The target was an antibiotic biosynthesis monooxygenase from Gammaproteobacteria, possibly a single domain of it, with the sequence: MAIGIIARLKIKEGMNEEFEGIFLKLQAAVAEKEPGNNFYALHKSADDPQTYVVLEQYSDEDALKAHGGSDHFRSLGREMGKCMDGGPQLEQMQAV

The starting binder was a nanobody (VHH) of 126 residues: EVQLVESGGGLVQAGDSLRLSCTASGRIISVLDTAWFRQAPGKEREFVSVISNDGGSTDYADSVRGRFSISADSAKNTVYLQMNSLKPEDTAVYYCAVTWVDSEGSDYDDWQISHWGQGTQVTVSS

The predicted pose of the binder on its target:
Amino acid sequence: MAIGIIARLKIKEGMNEEFEGIFLKLQAAVAEKEPGNNFYALHKSADDPQTYVVLEQYSDEDALKAHGGSDHFRSLGREMGKCMDGGPQLEQMQAV
Amino acid sequence: EVQLVESGGGLVQAGDSLRLSCTASGRIISVLDTAWFRQAPGKEREFVSVISNDGGSTDYADSVRGRFSISADSAKNTVYLQMNSLKPEDTAVYYCAVTWVDSEGSDYDDWQISHWGQGTQVTVSS
């Protein structure tokens, strides 16, 4: 059963370009190394330039766990974390 | 939206036990770890314990290892922290938190924590 994730992120003022650059590296690594990821896409809020949403989908719970535990996610996530204003707001849902 | 509510705090004597509960309302992300942190007045918040979402992996800060035990009841969306042999230095506000990636030990960055509870006071008198 596929699993959808919405991750809403707030980015520190002045760090948008750096964050987007790091995310592109992470997105490429996910596409290369995570066969269980169906999509992993960054969107910028139309209303708030410091708000982004990542839309994600994984084929199952093992794929989602593999994402969270991966070396590429932990490494690039630490770089992204320096750009973030706090942790993400997350919502998990089940694909229909 | 996920909301975490801690309960079970109180005033106890050194050597006593308490059991804290952290109950999640709303949709729980099945791969999140649940952790306990504590903050004494004027100090930084510090890691206490963590349990994986499947209950199979736990870890503890050295200061509480052997005295505290973390467990989960997934049917109730509740994580427990059993605190035995309490000491005055355990006095703090205890917070539960959920992480959205696997973590081991006390190596948590802010970005790994997606939700914090409001906290419950534990006071241990000598």
């Amino acid at each position: 059963m596929a699993i959808g994730i919405i991750a809403r992120l707030k980015i520190k003022e002045g760090m948008n370009e750096e964050f987007e650059g790091i995310f592109l590296k992470l997105q490429a690594a996910v596409a290369e190394k995570e066969p269980g990821n169906n999509f992993y896409a960054l969107h910028k809020s139309a209303d708030d330039p410091q708000t982004y949403v990542v839309l994600e989908q994984y084929s199952d719970e093992d794929a989602l766990k593999a994402h969270g535990g991966s070396d590429h996610f932990r490494s690039l996530g630490r770089e992204m974390g320096k750009c973030m204003d706090g942790g993400p707001q997350l919502e998990q849902m089940q694909a229909v | 939206e996920v909301q975490l509510v801690e309960s079970g705090g109180g005033l106890v004597q050194a050597g006593d036990s308490l059991r804290l509960s952290c109950t999640a309302s709303g949709r729980i992300i099945s791969v999140l770890d649940t952790a306990w942190f504590r903050q004494a007045p004027g100090k930084e918040r510090e890691f206490v314990s963590v349990i994986s979402n499947d209950g199979g992996s736990t870890d503890y800060a050295d200061s509480v290892r052997g005295r505290f035990s973390i467990s989960a009841d997934s049917a109730k969306n509740t994580v427990y922290l059993q605190m035995n042999s309490l000491k005055p230095e355990d006095t703090a506000v205890y917070y539960c938190a959920v992480t959205w990636v696997d973590s081991e030990g006390s190596d948590y960055d802010d970005w790994q924590i997606s939700h914090w509870g409001q906290g419950t006071q534990v006071t241990v008198s000598s």

On the target, the site combined helical residues (E61, L64, K65, H67, G68, G69, F73, R74, G77, R78 and G81), strand residues (I5, A7, E56, Y58, L90 and Q92) and loop residues (M84, G86, G87 and P88). Numbering is sequential along each chain and follows no antibody scheme. All structures and binding outcomes described here were computed, not measured. Each trial altered the parent sequence, meaning the best design up to that point.

## Trial 1: V31->T

In the prediction, V31->T in CDR1 appeared to have essentially no effect on binding to the target. Valine had rested against the target's L64 and K65, whereas threonine, similar in shape but more polar, only grazed E61 and L64. The change was not kept.

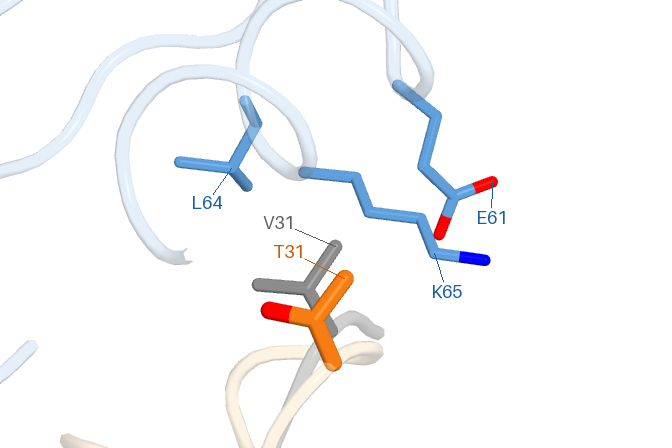
V31->T beside target E61, L64 and K65, with the old side chain in gray, the new one in orange and target residues in blue. Only one of the repeated predictions is pictured each time, with dashes for its possible hydrogen bonds; some don't hold up in repeat predictions, and the text doesn't count them.

## Trial 2: V31->T, S52->R and S114->T

With V31->T in CDR1, S52->R in CDR2 and S114->T in CDR3, predicted binding came out stronger than for the parent sequence. T31 retained valine's contacts with target L64 and K65, while T114 kept target P88 but lost L90. Serine 52 had lacked a steady partner, and its replacement lay near target R74, a pairing of like charges that would ordinarily be unfavorable.

Elsewhere, binder D33 gained a salt bridge with target R74, binder D102 a backbone hydrogen bond to target R78, and binder W111 a contact with target G86. These gains may have outweighed any repulsion, although no single change could be credited. All three were carried forward.

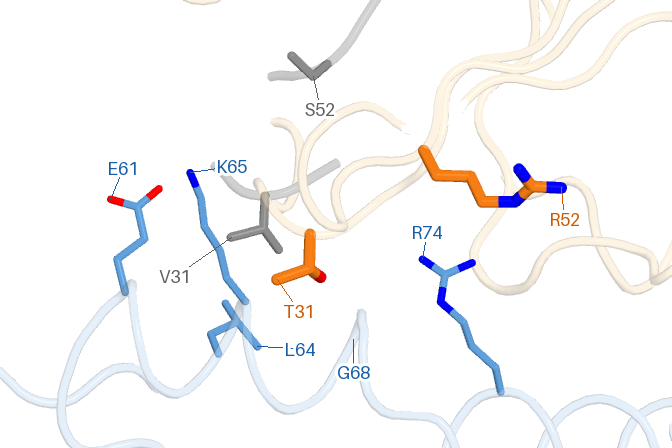
V31->T and S52->R with target E61, L64, K65, G68 and R74.

## Trial 3: N53->F

The N53->F variant was assessed next, and its modelled binding was stronger than that of the parent sequence. Asparagine at this CDR2 position had scarcely reached target K65, but phenylalanine lay across K65, G68 and G69. Glycines leave the backbone of a helix exposed, which probably offered a good seat for a flat ring. Binder R52 and V101 also gained packing against target R74 and R78, respectively, and F53 was retained.

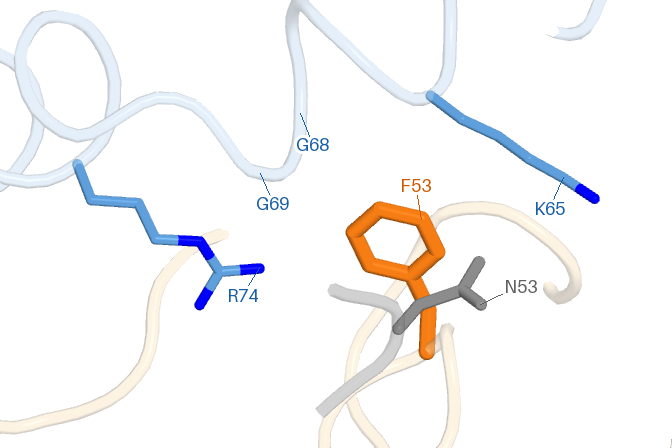
N53->F with target K65, G68, G69 and R74.

## Trial 4: D102->T

D102->T in CDR3 appeared to impair computed binding. Aspartate had formed salt bridges with target R74 and R78, along with a backbone hydrogen bond to R78. Neutral threonine only brushed these arginines and G68. The loss of charge pairing was the likely cost, and gains elsewhere, including a salt bridge from binder R27 to target E91, did not make up for it.

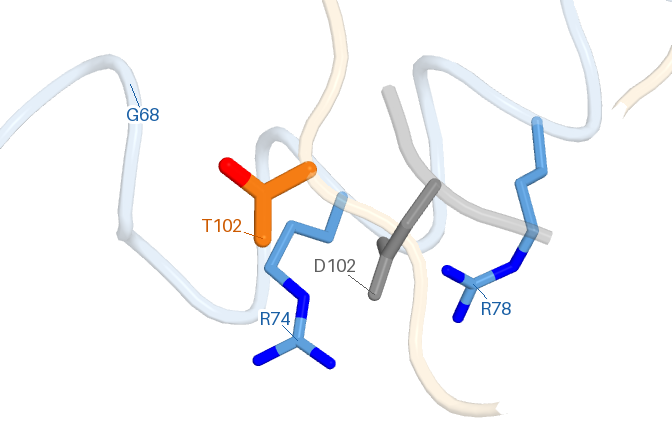
D102->T with target G68, R74 and R78.

## Trial 5: D102->Y

With D102->Y, predicted binding came out weaker than for the parent sequence. Tyrosine made a backbone hydrogen bond to target R74 but could not replace the salt bridges, and binder V101 and E104 lost their packing against target R78. Aromatic rings can stack on arginine, yet here a carboxylate seemed the better partner, and D102 stayed.

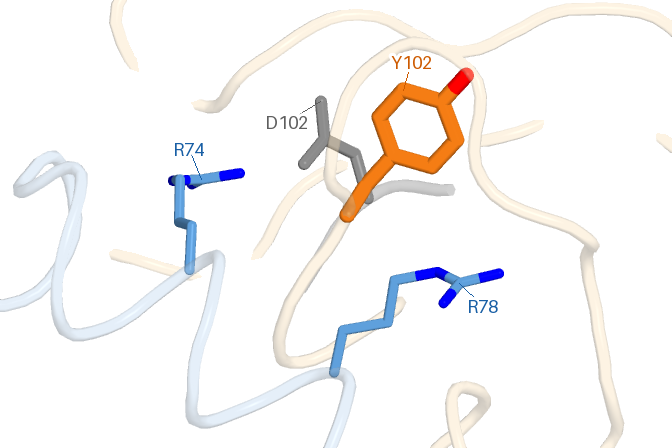
D102->Y with target R74 and R78.

## Trial 6: R52->D, V101->F and T114->W

For the variant combining R52->D, V101->F and T114->W, computed binding was far weaker than that of the parent sequence. Previously, R52 had leaned on target R74, V101 on target R74 and R78, and T114 on target P88. The variant could not be placed reliably on the target, so there were no new contacts to interpret. Two bulkier CDR3 side chains may have crowded the interface, but their effect could not be separated from the charge reversal. All three changes were discarded.

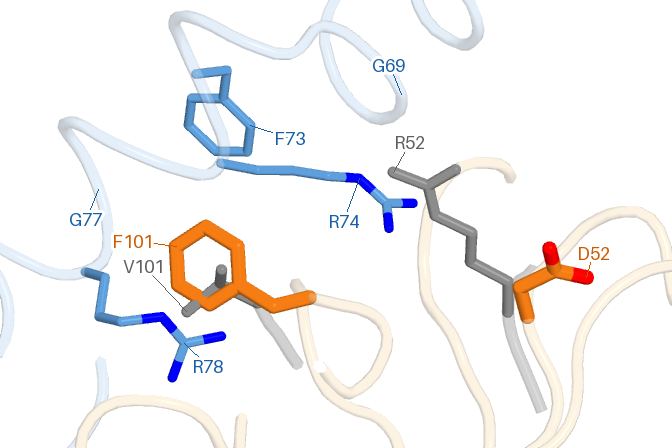
V101->F and R52->D with target G69, F73, R74, G77 and R78.

## Trial 7: R52->Y

R52->Y appeared, in the model, to impair binding. Tyrosine found no lasting contact where arginine had lain against target R74, and a new contact between binder L32 and target L90 did not compensate. Removing a like charge might have been expected to help, so the result suggested that the long arginine side chain contributed more through packing than it cost in repulsion.

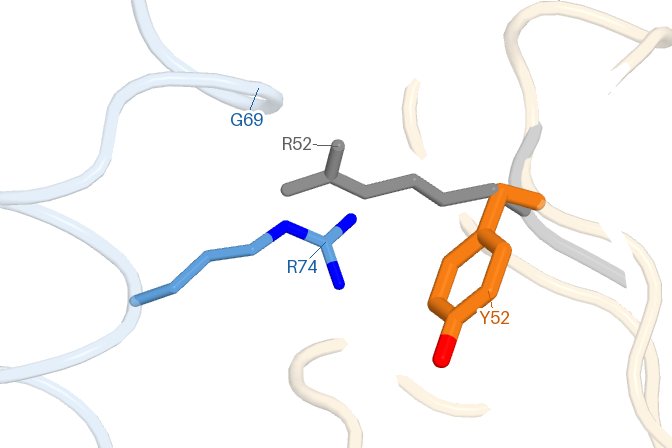
R52->Y with target G69 and R74.

## Trial 8: L32->G, D102->G and S103->T

With L32->G in CDR1 and D102->G and S103->T in CDR3, modelled binding was weaker than for the parent sequence. G102 preserved the backbone hydrogen bond to target R78 but had no side chain for salt bridges. Position 32 lost its faint contact with target L90, and position 103 remained marginal. The binder also shifted on the target, its W111 leaving target R78 and G81. Lost charge pairing and the flexibility of two new glycines were both plausible causes, and none of the changes was kept.

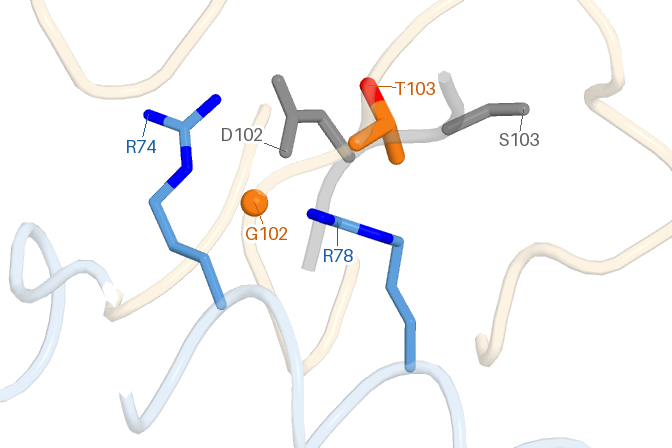
D102->G and S103->T with target R74 and R78.

## Trial 9: D102->E

The D102->E variant was predicted to bind more weakly than the parent sequence. Glutamate reproduced the salt bridges with target R74 and R78 and the backbone hydrogen bond. However, binder D33 lost its salt bridge with target R74, R52 its packing on that residue, and F53 its contact with target G69. The extra methylene may have disturbed the arrangement around R74, implying that length mattered as well as charge.

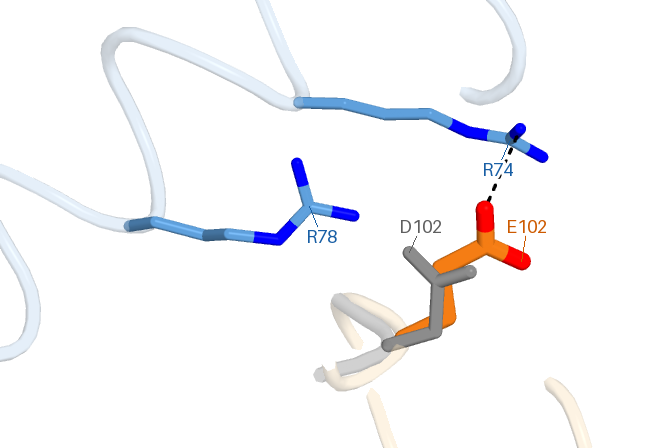
D102->E with target R74 and R78.

## Trial 10: T31->L, F53->N and W111->F

Together, T31->L, F53->N and W111->F appeared to impair predicted binding. L31 held target L64 but not K65, and N53 merely skimmed the helix that phenylalanine had covered. In CDR3, tryptophan had packed against target R78, G81 and G86, whereas the smaller F111 hardly reached G86 and G87. Undoing the favorable change of trial 3 probably contributed, though packing thinned at all three positions. The parent sequence stood.

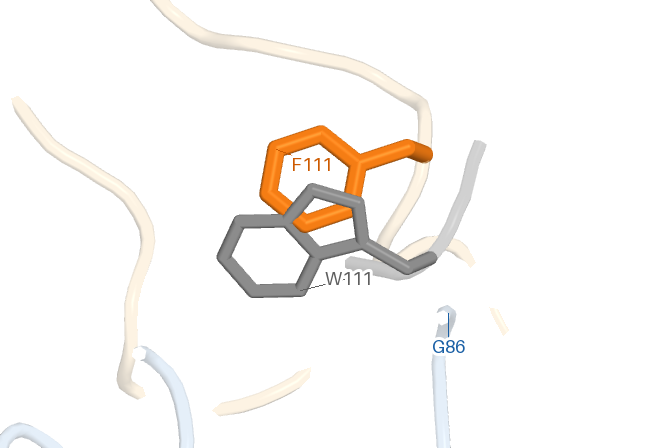
W111->F near target G86, with the old binder laid onto the new pose.

## Trial 11: I28->L

With I28->L in CDR1, computed binding came out stronger than for the parent sequence. Isoleucine had touched target Q92 only lightly, and leucine had no steady contact, so its own interactions did not explain the gain. Nearby, binder S30 acquired a hydrogen bond to target Q92, perhaps through a small adjustment of the loop. L28 was carried forward.

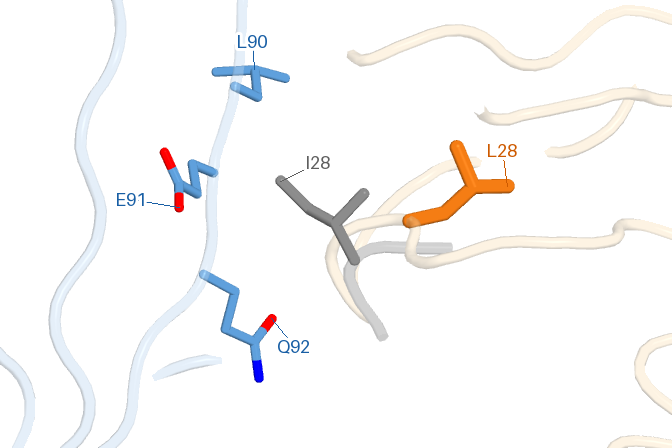
I28->L with target L90, E91 and Q92.

## Trial 12: I29->T

When the I29->T variant was assessed, its predicted binding was weaker than that of the parent sequence. This CDR1 isoleucine had lain along the target strand at L90, E91 and Q92, while threonine made only glancing contact with I5, L90 and Q92. The shorter, more polar side chain probably covered too little of the strand, and I29 stayed.

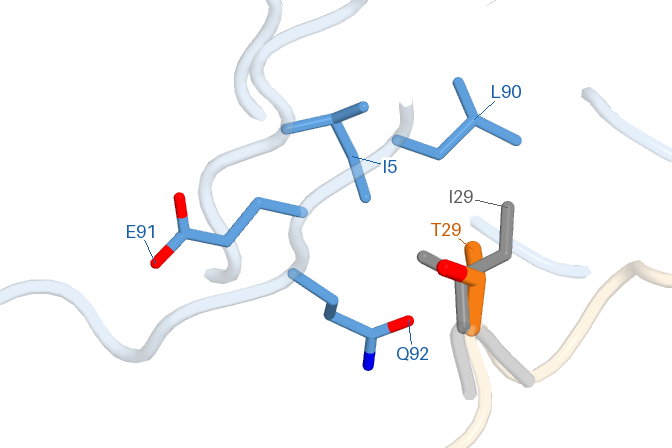
I29->T with target I5, L90, E91 and Q92.

## Trial 13: D110->R

D110->R in CDR3 appeared to weaken modelled binding. Aspartate had sat at the fringe of target G86 and G87, and arginine made no consistent contact. Binder R52 and V101 gained contacts on the helical part of the site, while binder S30 lost its hydrogen bonding to target Q92. The effect may therefore have been indirect, but the contacts gave no clear cause. The change was dropped.

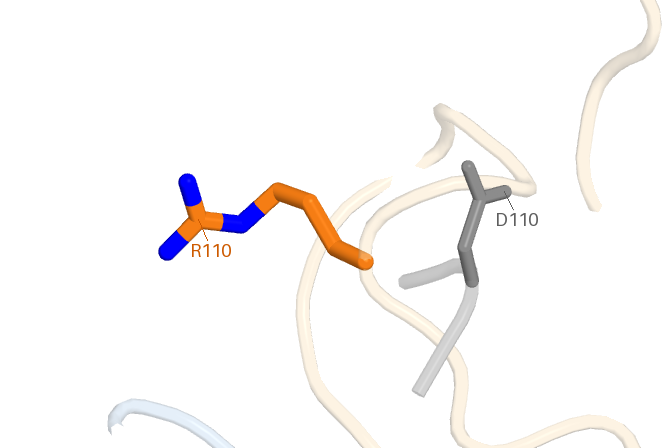
D110->R, with no target residue close enough to be drawn.

## Trial 14: F53->W

With F53->W, predicted binding came out weaker than for the parent sequence. Tryptophan kept target K65 but no longer covered G68 and G69. In CDR1, I29 lost target E91 and S30 lost its hydrogen bonding to target Q92. The larger ring system seemed to fit the glycine patch less well, and phenylalanine remained.

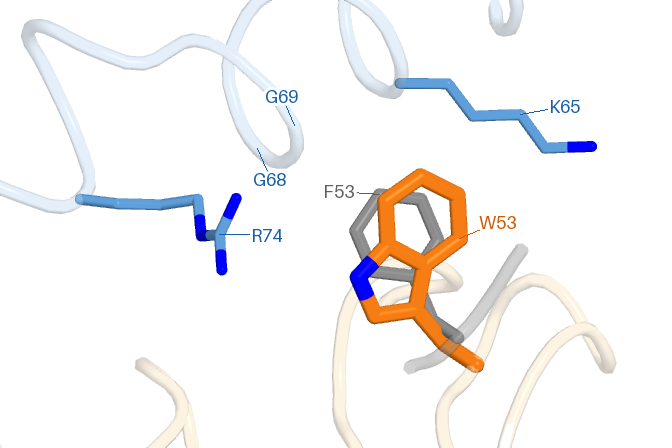
F53->W with target K65, G68, G69 and R74.

## Trial 15: W100->R

For the W100->R variant, computed binding was stronger than that of the parent sequence. This CDR3 tryptophan had packed against target F73, G77, M84 and P88. Arginine kept F73, added L90 and formed a salt bridge with target E56. Its aliphatic stem and charged tip probably suited a region where hydrophobic residues adjoin an acid.

Binder V101 also gained target F73 and G77, and binder Q112 formed a hydrogen bond to the backbone of target G81. Although CDR1 lost its contact with target E91 and its hydrogen bonding to Q92, R100 entered the parent sequence.

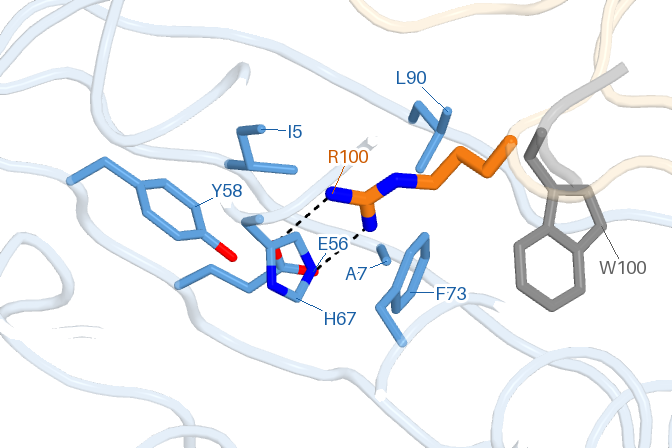
W100->R with target I5, A7, E56, Y58, H67, F73 and L90.

## Trial 16: F53->D

F53->D appeared to impair predicted binding severely. Aspartate gave up the packing on target K65, G68 and G69 and only grazed R74, while binder R52 and Q112 also lost contacts. Despite the basic target residues nearby, a small acid was apparently no substitute for a ring covering the helix.

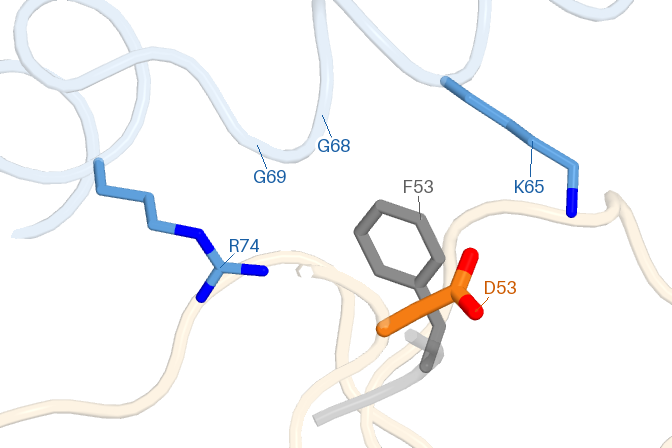
F53->D with target K65, G68, G69 and R74.

## Trial 17: D33->S

With D33->S in CDR1, modelled binding came out far weaker than for the parent sequence. Aspartate had formed a salt bridge with target R74, and serine had no stable partner. The size of the loss suggested that this bridge was central, possibly because it also offset the positive charge of binder R52 near the same arginine. D33 was kept.

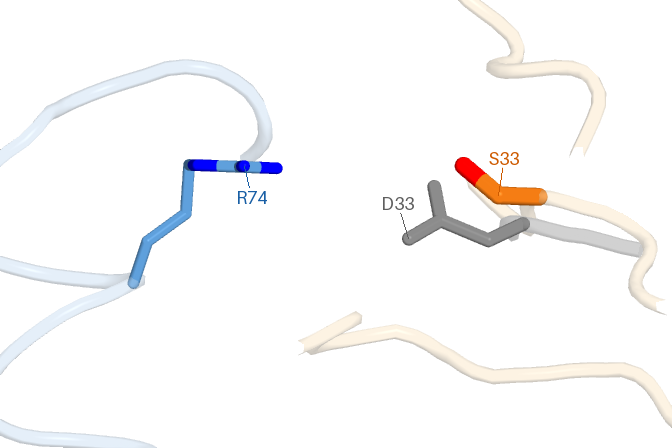
D33->S with target R74.

## Trial 18: R52->A

The R52->A variant had weaker predicted binding than the parent sequence. Alanine relieved the like-charge proximity to target R74 and R78, but it also forfeited the packing on R74 and made no steady contact of its own. Binder Q112 meanwhile exchanged target G81 for G77 and P88. As in the tyrosine trial, arginine's contact seemed worth its electrostatic cost, and R52 stayed.

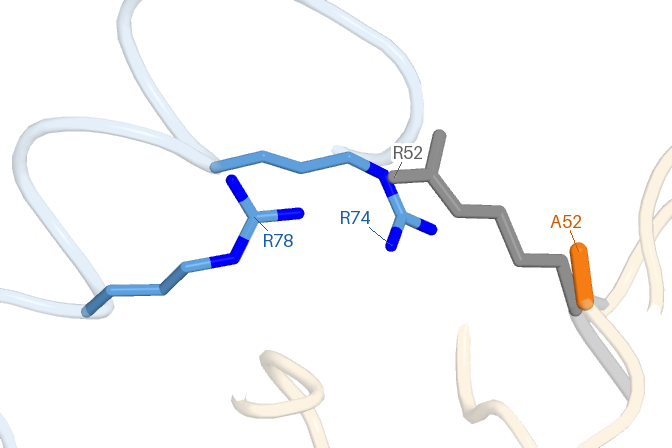
R52->A with target R74 and R78.

## Trial 19: R100->K

R100->K appeared to impair computed binding greatly. Arginine had bridged to target E56 while resting on F73 and L90, but the lysine variant yielded no dependable binding arrangement, leaving the cause uncertain. Since the charge was conserved, arginine's longer reach or its flat guanidinium group may have been what mattered. The change was rejected.

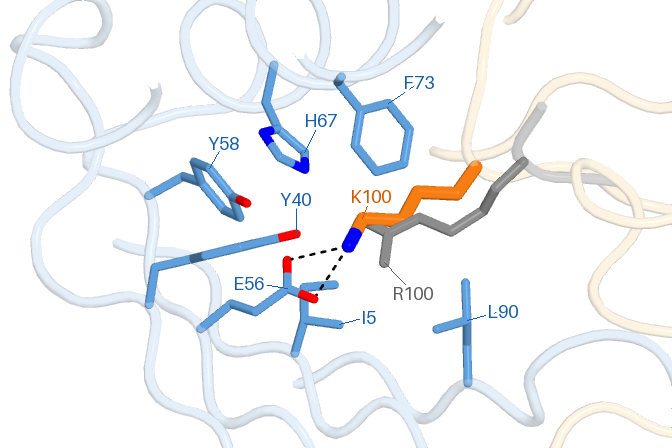
R100->K with target I5, Y40, E56, Y58, H67, F73 and L90.

## The resulting design and the target's preferences

The best design overall was that of trial 15: EVQLVESGGGLVQAGDSLRLSCTASGRLISTLDTAWFRQAPGKEREFVSVIRFDGGSTDYADSVRGRFSISADSAKNTVYLQMNSLKPEDTAVYYCAVTRVDSEGSDYDDWQITHWGQGTQVTVSS

It carried I28->L, V31->T, S52->R, N53->F, W100->R and S114->T. Its predicted binding was far stronger than that of the starting nanobody, and its interface was modelled with confidence.

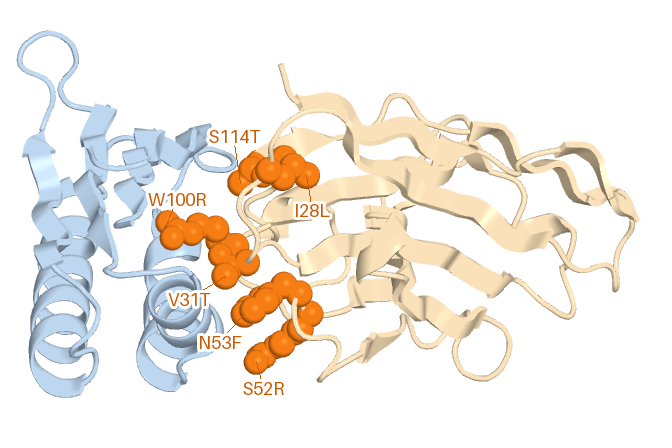
The whole final complex, with the target in pale blue, the binder in pale orange and side chains that differ from the start as orange spheres.

The predictions favored a binder that met target R74 and R78 with aspartates, D33 pairing with R74 and D102 with both. Around these, binder R52 packed against R74 despite its charge, and V101 covered target F73, R74, G77 and R78. They also favored phenylalanine at 53 over target K65, G68 and G69, arginine at 100 to reach target E56, and hydrophobic isoleucine at 29 along the target strand. Leucine at 28 seemed to help indirectly. Binder S30, T31, Q112 and T114 completed the interface, although no individual benefit was established for them.

The changes to avoid, according to the predictions, were removing either of those aspartates, replacing R52 merely to relieve repulsion, shortening I29 to threonine, placing arginine at 110, and putting a small polar residue at 53. Even the conservative changes D102->E, F53->W and R100->K weakened predicted binding, which suggested that this site required side chains of a particular length and shape as well as the appropriate chemistry.